The target was a bacterial DUF3037 domain-containing protein.

Target sequence: MPDRFLYDYAIIRVVPKVEREEFINVGAIVSCAAKKFLEARIEIDEQRLMAIDSTLDLEMIRNHLAVIPIICAGGKESGAIGQLPHRERFHWLVAPRSTIVQTSRVHTGFCQSLPGAIEHLLDTMVRSSSRC

Starting minibinder sequence: GERDRRVARRLRRLHREAERLADRYLREGRIEPESVRELRRALNRFEYVIQQAALEFRNLLDFLREMQRKLQELLRKMDEIVRRYREQARQ

Backbone model:
Amino acid sequence: MPDRFLYDYAIIRVVPKVEREEFINVGAIVSCAAKKFLEARIEIDEQRLMAIDSTLDLEMIRNHLAVIPIICAGGKESGAIGQLPHRERFHWLVAPRSTIVQTSRVHTGFCQSLPGAIEHLLDTMVRSSSRC
Amino acid sequence: GERDRRVARRLRRLHREAERLADRYLREGRIEPESVRELRRALNRFEYVIQQAALEFRNLLDFLREMQRKLQELLRKMDEIVRRYREQARQ
């Protein structure tokens, strides 16, 4: 039987107008310090974003989001924050924000596969099940 | 080096501008929709430059942590401004 892993996660969101409490989920971050696993997956539905607010700067949003997986991976080529220990990188990424790119609160879960946990979060929280 | 000094000056300037707007709007009795948008743009720019600097520079760790703390302080002010704006809209 594969082991179960306790992990932390947050959902990554784009919030076009914070005052309207509207957002689109665009990814997930999964952290398991015990397994040295810190990864994020970004999946942007640009049609949904433009439908909510046609004035969004999609290039700026893409650039902002692209930093997240790089900091998760860490290492010498990921800058000053990417060289921090696992927990400090995670805390930087999930710090509370009222800006256009945010995360949800941090939640916990159990899984048999950490990459599988990311895929499950994308399926349930990010992807539209009714897309054609 | 000189690139480090330039980004540090830019971040300090972005911080001061966002702080000026936030403090001004907290003093005003009525929050206009444009005030919320203007402060949000300033904060988005400040955060964006923090994140790009965090990726681009291997040094500056203490400075970037300080800028993040300043951003968090301003985001609390933004939260209060948004709260007041919503309260006005219900009237």

All structures and outcomes described here were computed predictions, not measurements.

The R40T/N44M variant was predicted to bind about as tightly as the starting design. Binder R40, on helix 2, had hydrogen-bonded to the target backbone at V15, P16 and S98, whereas the shorter threonine only rested against target I100. M44 gave up asparagine's hydrogen bond to the I100 backbone but reached target M60 and H64. Added packing may have offset the lost polar contacts, although the two effects were not separated. Neither mutation was kept.

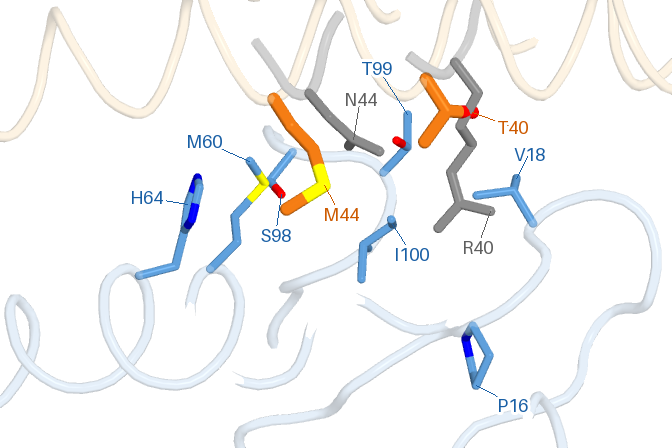
R40T/N44M, with old side chains in gray, new ones in orange and target residues, including P16, M60, H64 and I100, in blue. Each close-up shows one of several predicted models, with close polar atoms joined by dashes; the text follows the consensus of the predictions, so the two can differ.

Q72Y looked like a step backward in predicted binding. On binder helix 3, glutamine had hydrogen-bonded to the backbone of target P96, while tyrosine lay against target A95 without that bond. A bulky ring probably suited this stretch of target loop less well than a flexible amide. The starting design remained the parent.

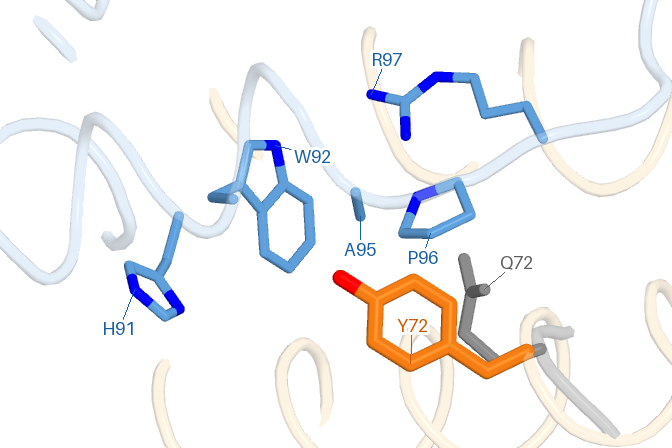
Q72Y beside target W92, A95, P96 and R97.

Against the parent, R40H won on predicted affinity. Histidine lost arginine's hydrogen bonds to target V15 and P16 but kept the one to the S98 backbone and packed against V18 and T99. Binder N44 also gained contact with T99. The compact ring may have fitted this local arrangement better, though the contacts did not clearly explain the gain. R40H was carried forward.

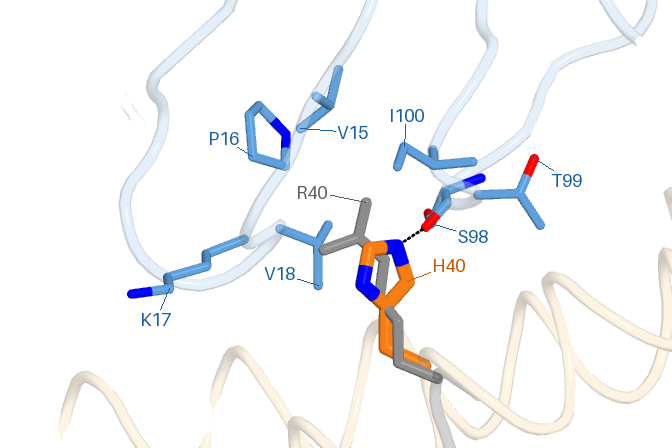
R40H among target V15, P16, V18, S98 and T99.

For L75S, predicted affinity was sharply up. Serine preserved leucine's contacts with target R97 and S98 and added hydrogen bonding to S98 that involved the backbones of both chains. Elsewhere, binder H40 switched its hydrogen bond from target S98 to I100, binder Q68 gained one to the target W92 backbone, and binder Q72 lost its bond to P96, which was evidently dispensable here. A small polar residue plausibly let helix 3 settle against the target loop. R40H/L75S became the parent.

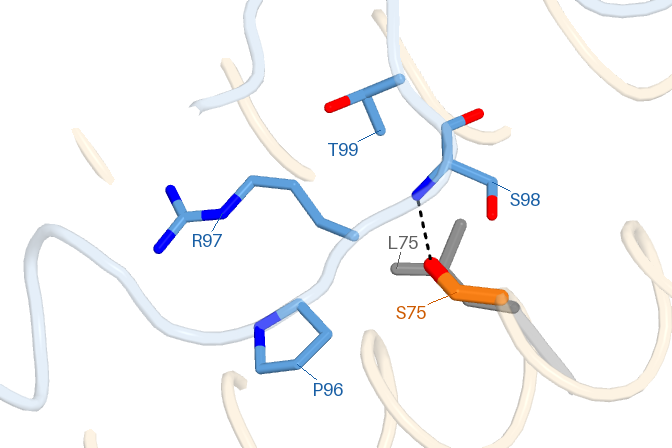
L75S beside the target loop from P96 to T99.

Y48E appeared to leave the binder as potent as its parent in the predictions. Tyrosine had packed against target M60 and N63 and hydrogen-bonded to N63, while glutamate contacted target H64 instead. The aromatic ring therefore seemed replaceable, but the mutation was not retained.

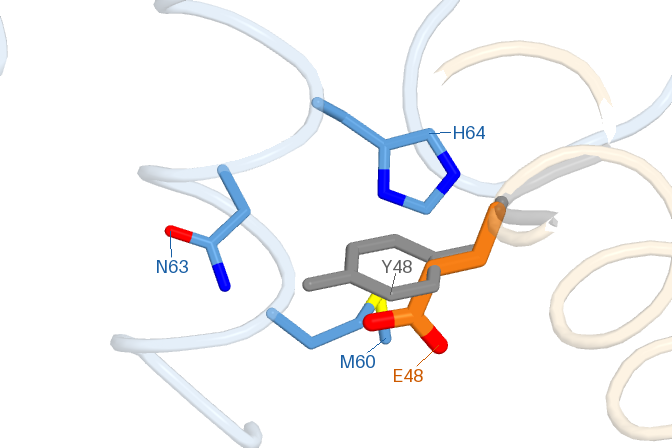
Y48E with target M60, N63 and H64.

P33L looked like a wash for modelled binding. Proline had made no stable contact with the target, and leucine reached target E19. However, binder V36 lost its own contact with E19, and binder R37 moved close to the like-charged target K17. These changes may have cancelled out, and the parent was kept.

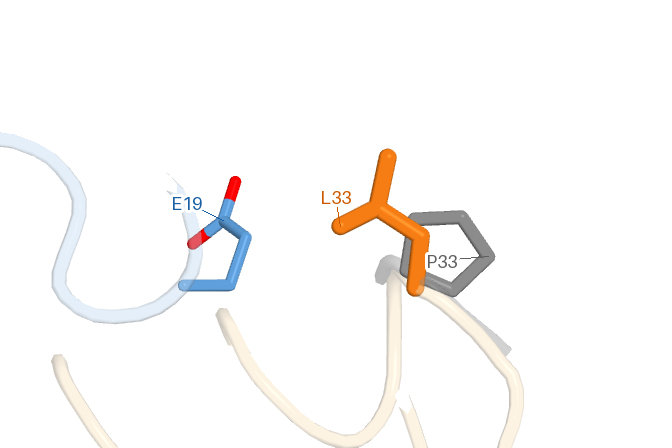
P33L next to target E19.

The reversion H40R tied with the parent on computed affinity. Arginine hydrogen-bonded to the target backbone at V15, P16, S98 and T99, replacing histidine's bond to I100. The more extensive network brought no benefit, yet histidine's earlier advantage was no longer apparent, suggesting that the preference depended on whether binder position 75 held leucine or serine. H40 stayed.

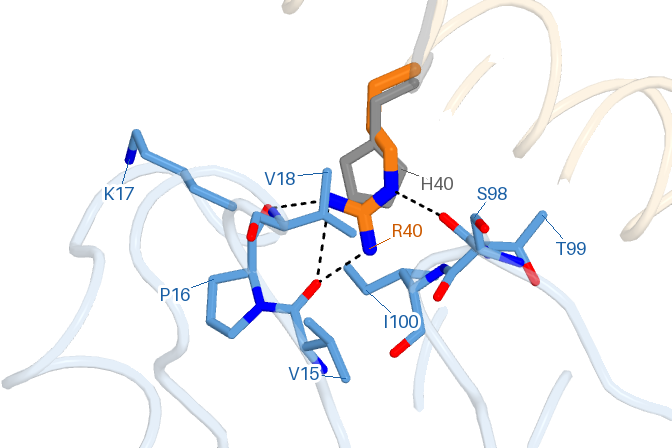
H40R with target V15, P16, S98, T99 and I100.

With F57Y/L64A, predicted affinity was flat. Binder F57, in the loop between helices 2 and 3, had formed a backbone-to-backbone hydrogen bond with target A80, which Y57 only grazed. Binder position 64 was peripheral as either leucine or alanine. Binder A54 moved its backbone bond from target A80 to I81, and binder L55 shifted from target I70 to I71, so the region seemed to absorb the changes by rearranging. The pair was not adopted.

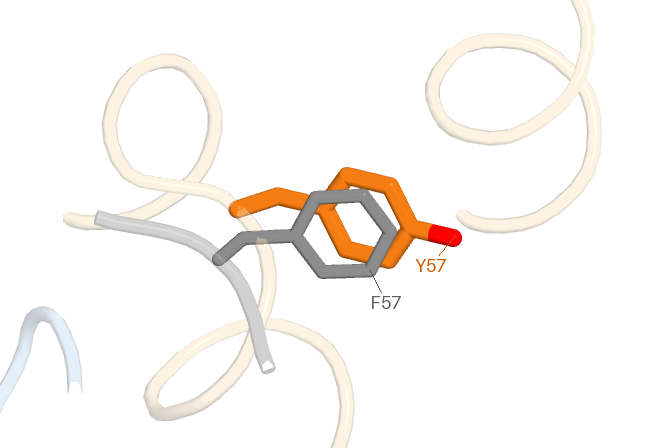
F57Y, with no target residue near enough to be drawn.

N44F was expected to make the binder neither more nor less potent. Phenylalanine lost the hydrogen bond to the target I100 backbone but spread across M60, I61, H64 and V101 as well as T99 and I100. Binder S75 also lost the bond from its backbone to target S98. Broader nonpolar contact apparently did no more than compensate for the lost hydrogen bonds, and N44 was retained.

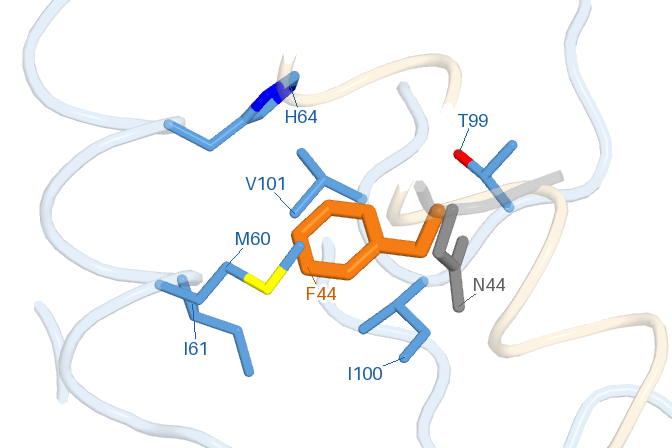
N44F among target M60, I61, H64, T99, I100 and V101.

Y48F/F57Y amounted to no real change in predicted binding. Removing the hydroxyl at binder position 48 eliminated the hydrogen bond to target N63 and left the ring against M60. Y57 maintained the bond to target A80, consistent with an interaction made by the main chain. The parent was unchanged.

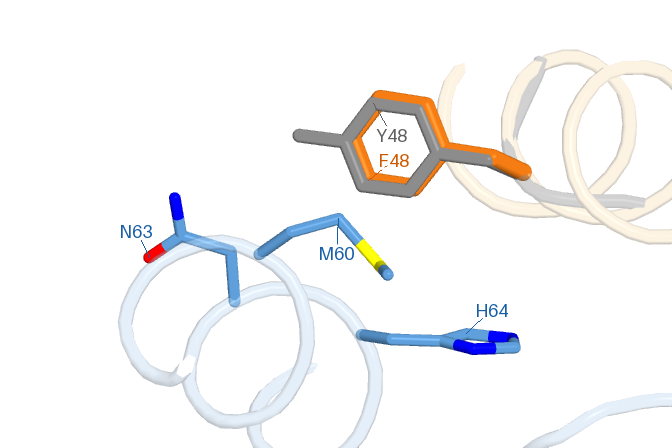
Y48F beside target M60, N63 and H64.

Compared with the parent, R58D drew level on predicted affinity. Arginine in the binder loop had only brushed target K76, G79, A80 and Q83, whereas aspartate hydrogen-bonded to Q83. A polar bond at the edge of an interface may gain little over contact with water, which could explain the result. R58D was set aside.

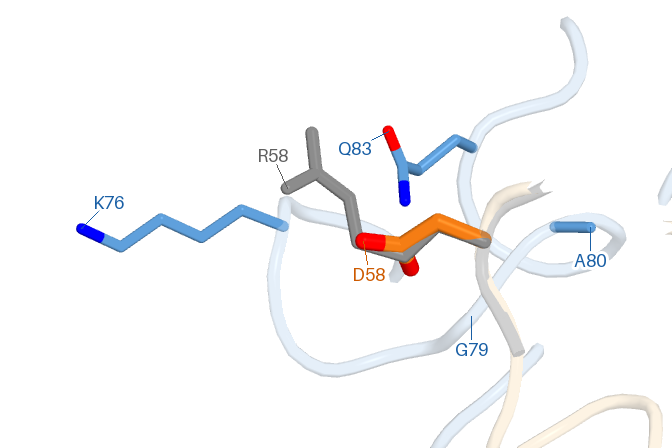
R58D near target K76, G79, A80 and Q83.

For R37H, computed affinity registered no clear shift. Binder R37 had formed a salt bridge with target E19, and histidine replaced it with a hydrogen bond to the same residue while packing against target K17. The exchange seemed roughly even, and R37 was kept.

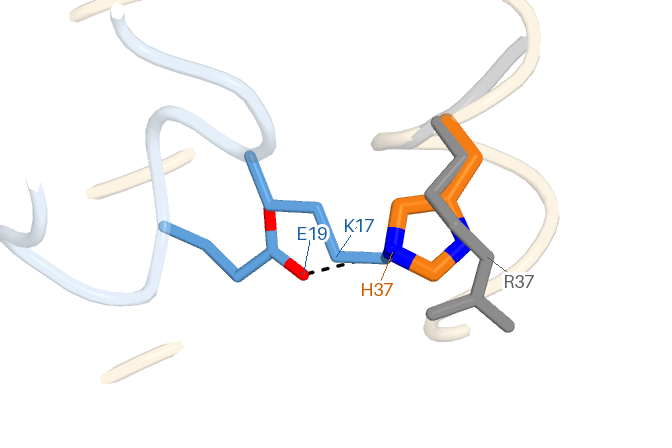
R37H with target K17 and E19.

Y48F/R65E was predicted to leave potency about where it was. F48 lay against target M60, N63 and H64 without tyrosine's hydrogen bond. Binder R65 had contacted target L84 and formed a salt bridge with E88, whereas glutamate made only glancing contact with L84 and W92. Tolerance of this charge reversal suggested that the salt bridge contributed little. Neither mutation was carried forward.

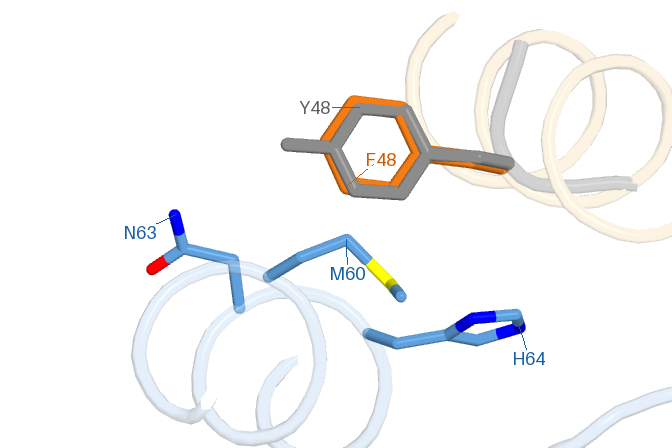
Y48F and target residues M60, N63 and H64.

V36A/Q51V looked neutral for modelled binding. Alanine largely withdrew from target E19, and binder R37 approached the like-charged target K17. Valine at binder position 51 preserved glutamine's packing against target H64 and V67, suggesting that a small nonpolar group could serve there in this parent. The variant was not taken further.

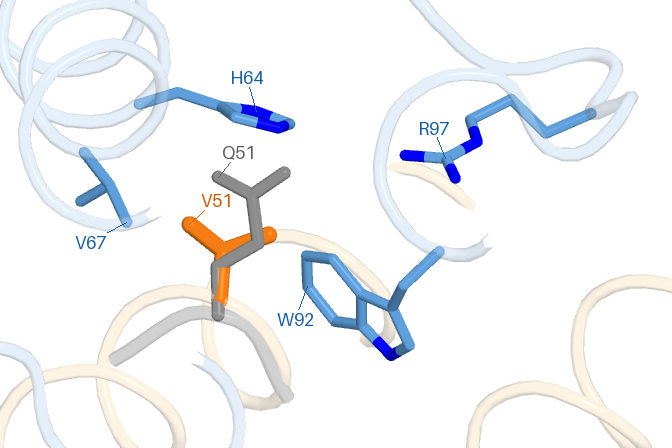
Q51V among target H64, V67, W92 and R97.

E47D/L55V beat the parent on predicted affinity. Aspartate retained glutamate's salt bridge with target R97 and its hydrogen bonds to H64 and T99. Valine kept leucine's contacts with target V67 and I70 and added I71, on the same hydrophobic helix face. Binder Q51 gained packing and a hydrogen bond with target W92, and binder Q52 bonded to the target N63 backbone. Shortening both side chains while preserving their chemistry may have seated helix 2 more closely, but neither mutation was tested alone. Both entered the parent.

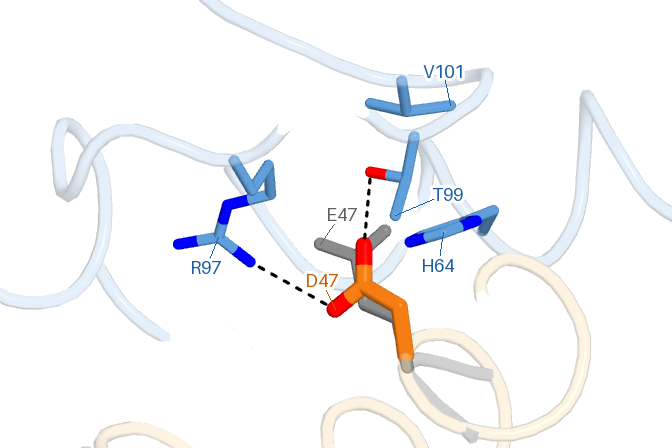
E47D with target H64, R97, T99 and V101.

With R65G, predicted affinity held steady. Glycine lost the contact with target L84 and the salt bridge with E88, leaving only marginal contact with W92. As in the variant containing R65E, the arginine seemed to add little to the interface. The mutation was not kept.

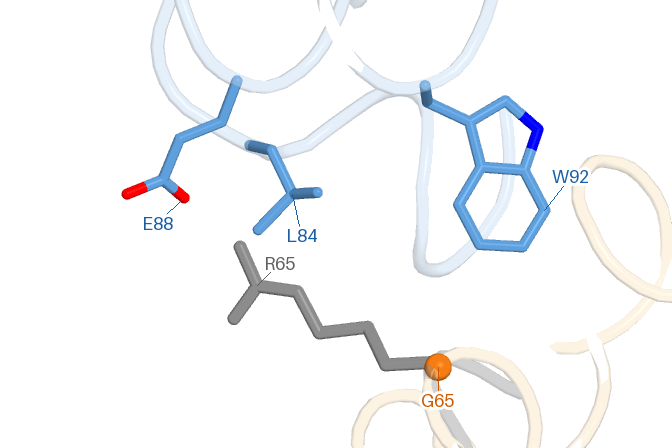
R65G near target L84, E88 and W92.

The best design overall was R40H/E47D/L55V/L75S. It was predicted to bind far better than the starting design, and its interface was modelled with confidence.

Final sequence: GERDRRVARRLRRLHREAERLADRYLREGRIEPESVRELHRALNRFDYVIQQAAVEFRNLLDFLREMQRKLQELSRKMDEIVRRYREQARQ

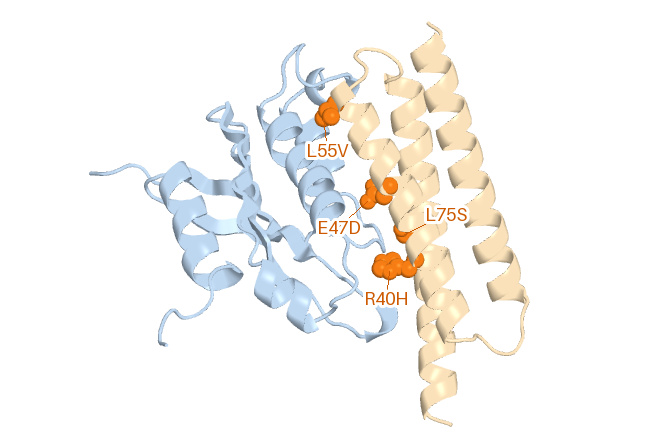
The final complex, with the target in pale blue, the binder in pale orange and side chains that differ from the start as orange spheres.

Taken together, the predictions favored compact side chains on binder helices 2 and 3, with polar groups facing the target loop from R97 to I100. The clearest preference was for serine over leucine at binder position 75, where it hydrogen-bonded to target S98. A short acidic residue at position 47, engaging target H64, R97 and T99, was favored jointly with a small branched hydrophobe at position 55 against V67, I70 and I71. Position 40 suited a residue able to hydrogen-bond to the target backbone, with histidine and arginine comparable once S75 was present. In the final model, binder Q51 and Q68 also engaged target W92, and the backbones of binder A54 and F57 held target A80, although the contributions of these contacts were not isolated.

The predictions argued against tyrosine at binder position 72, leucine at 75 and the longer E47/L55 pair. Binder positions 44, 48 and 65 tolerated quite different side chains, and new peripheral contacts from positions 33, 37 and 58 brought no predicted gain. Close fit at the target's R97 to I100 loop and the neighboring helix appeared to matter more than added bulk or extra contacts at the rim.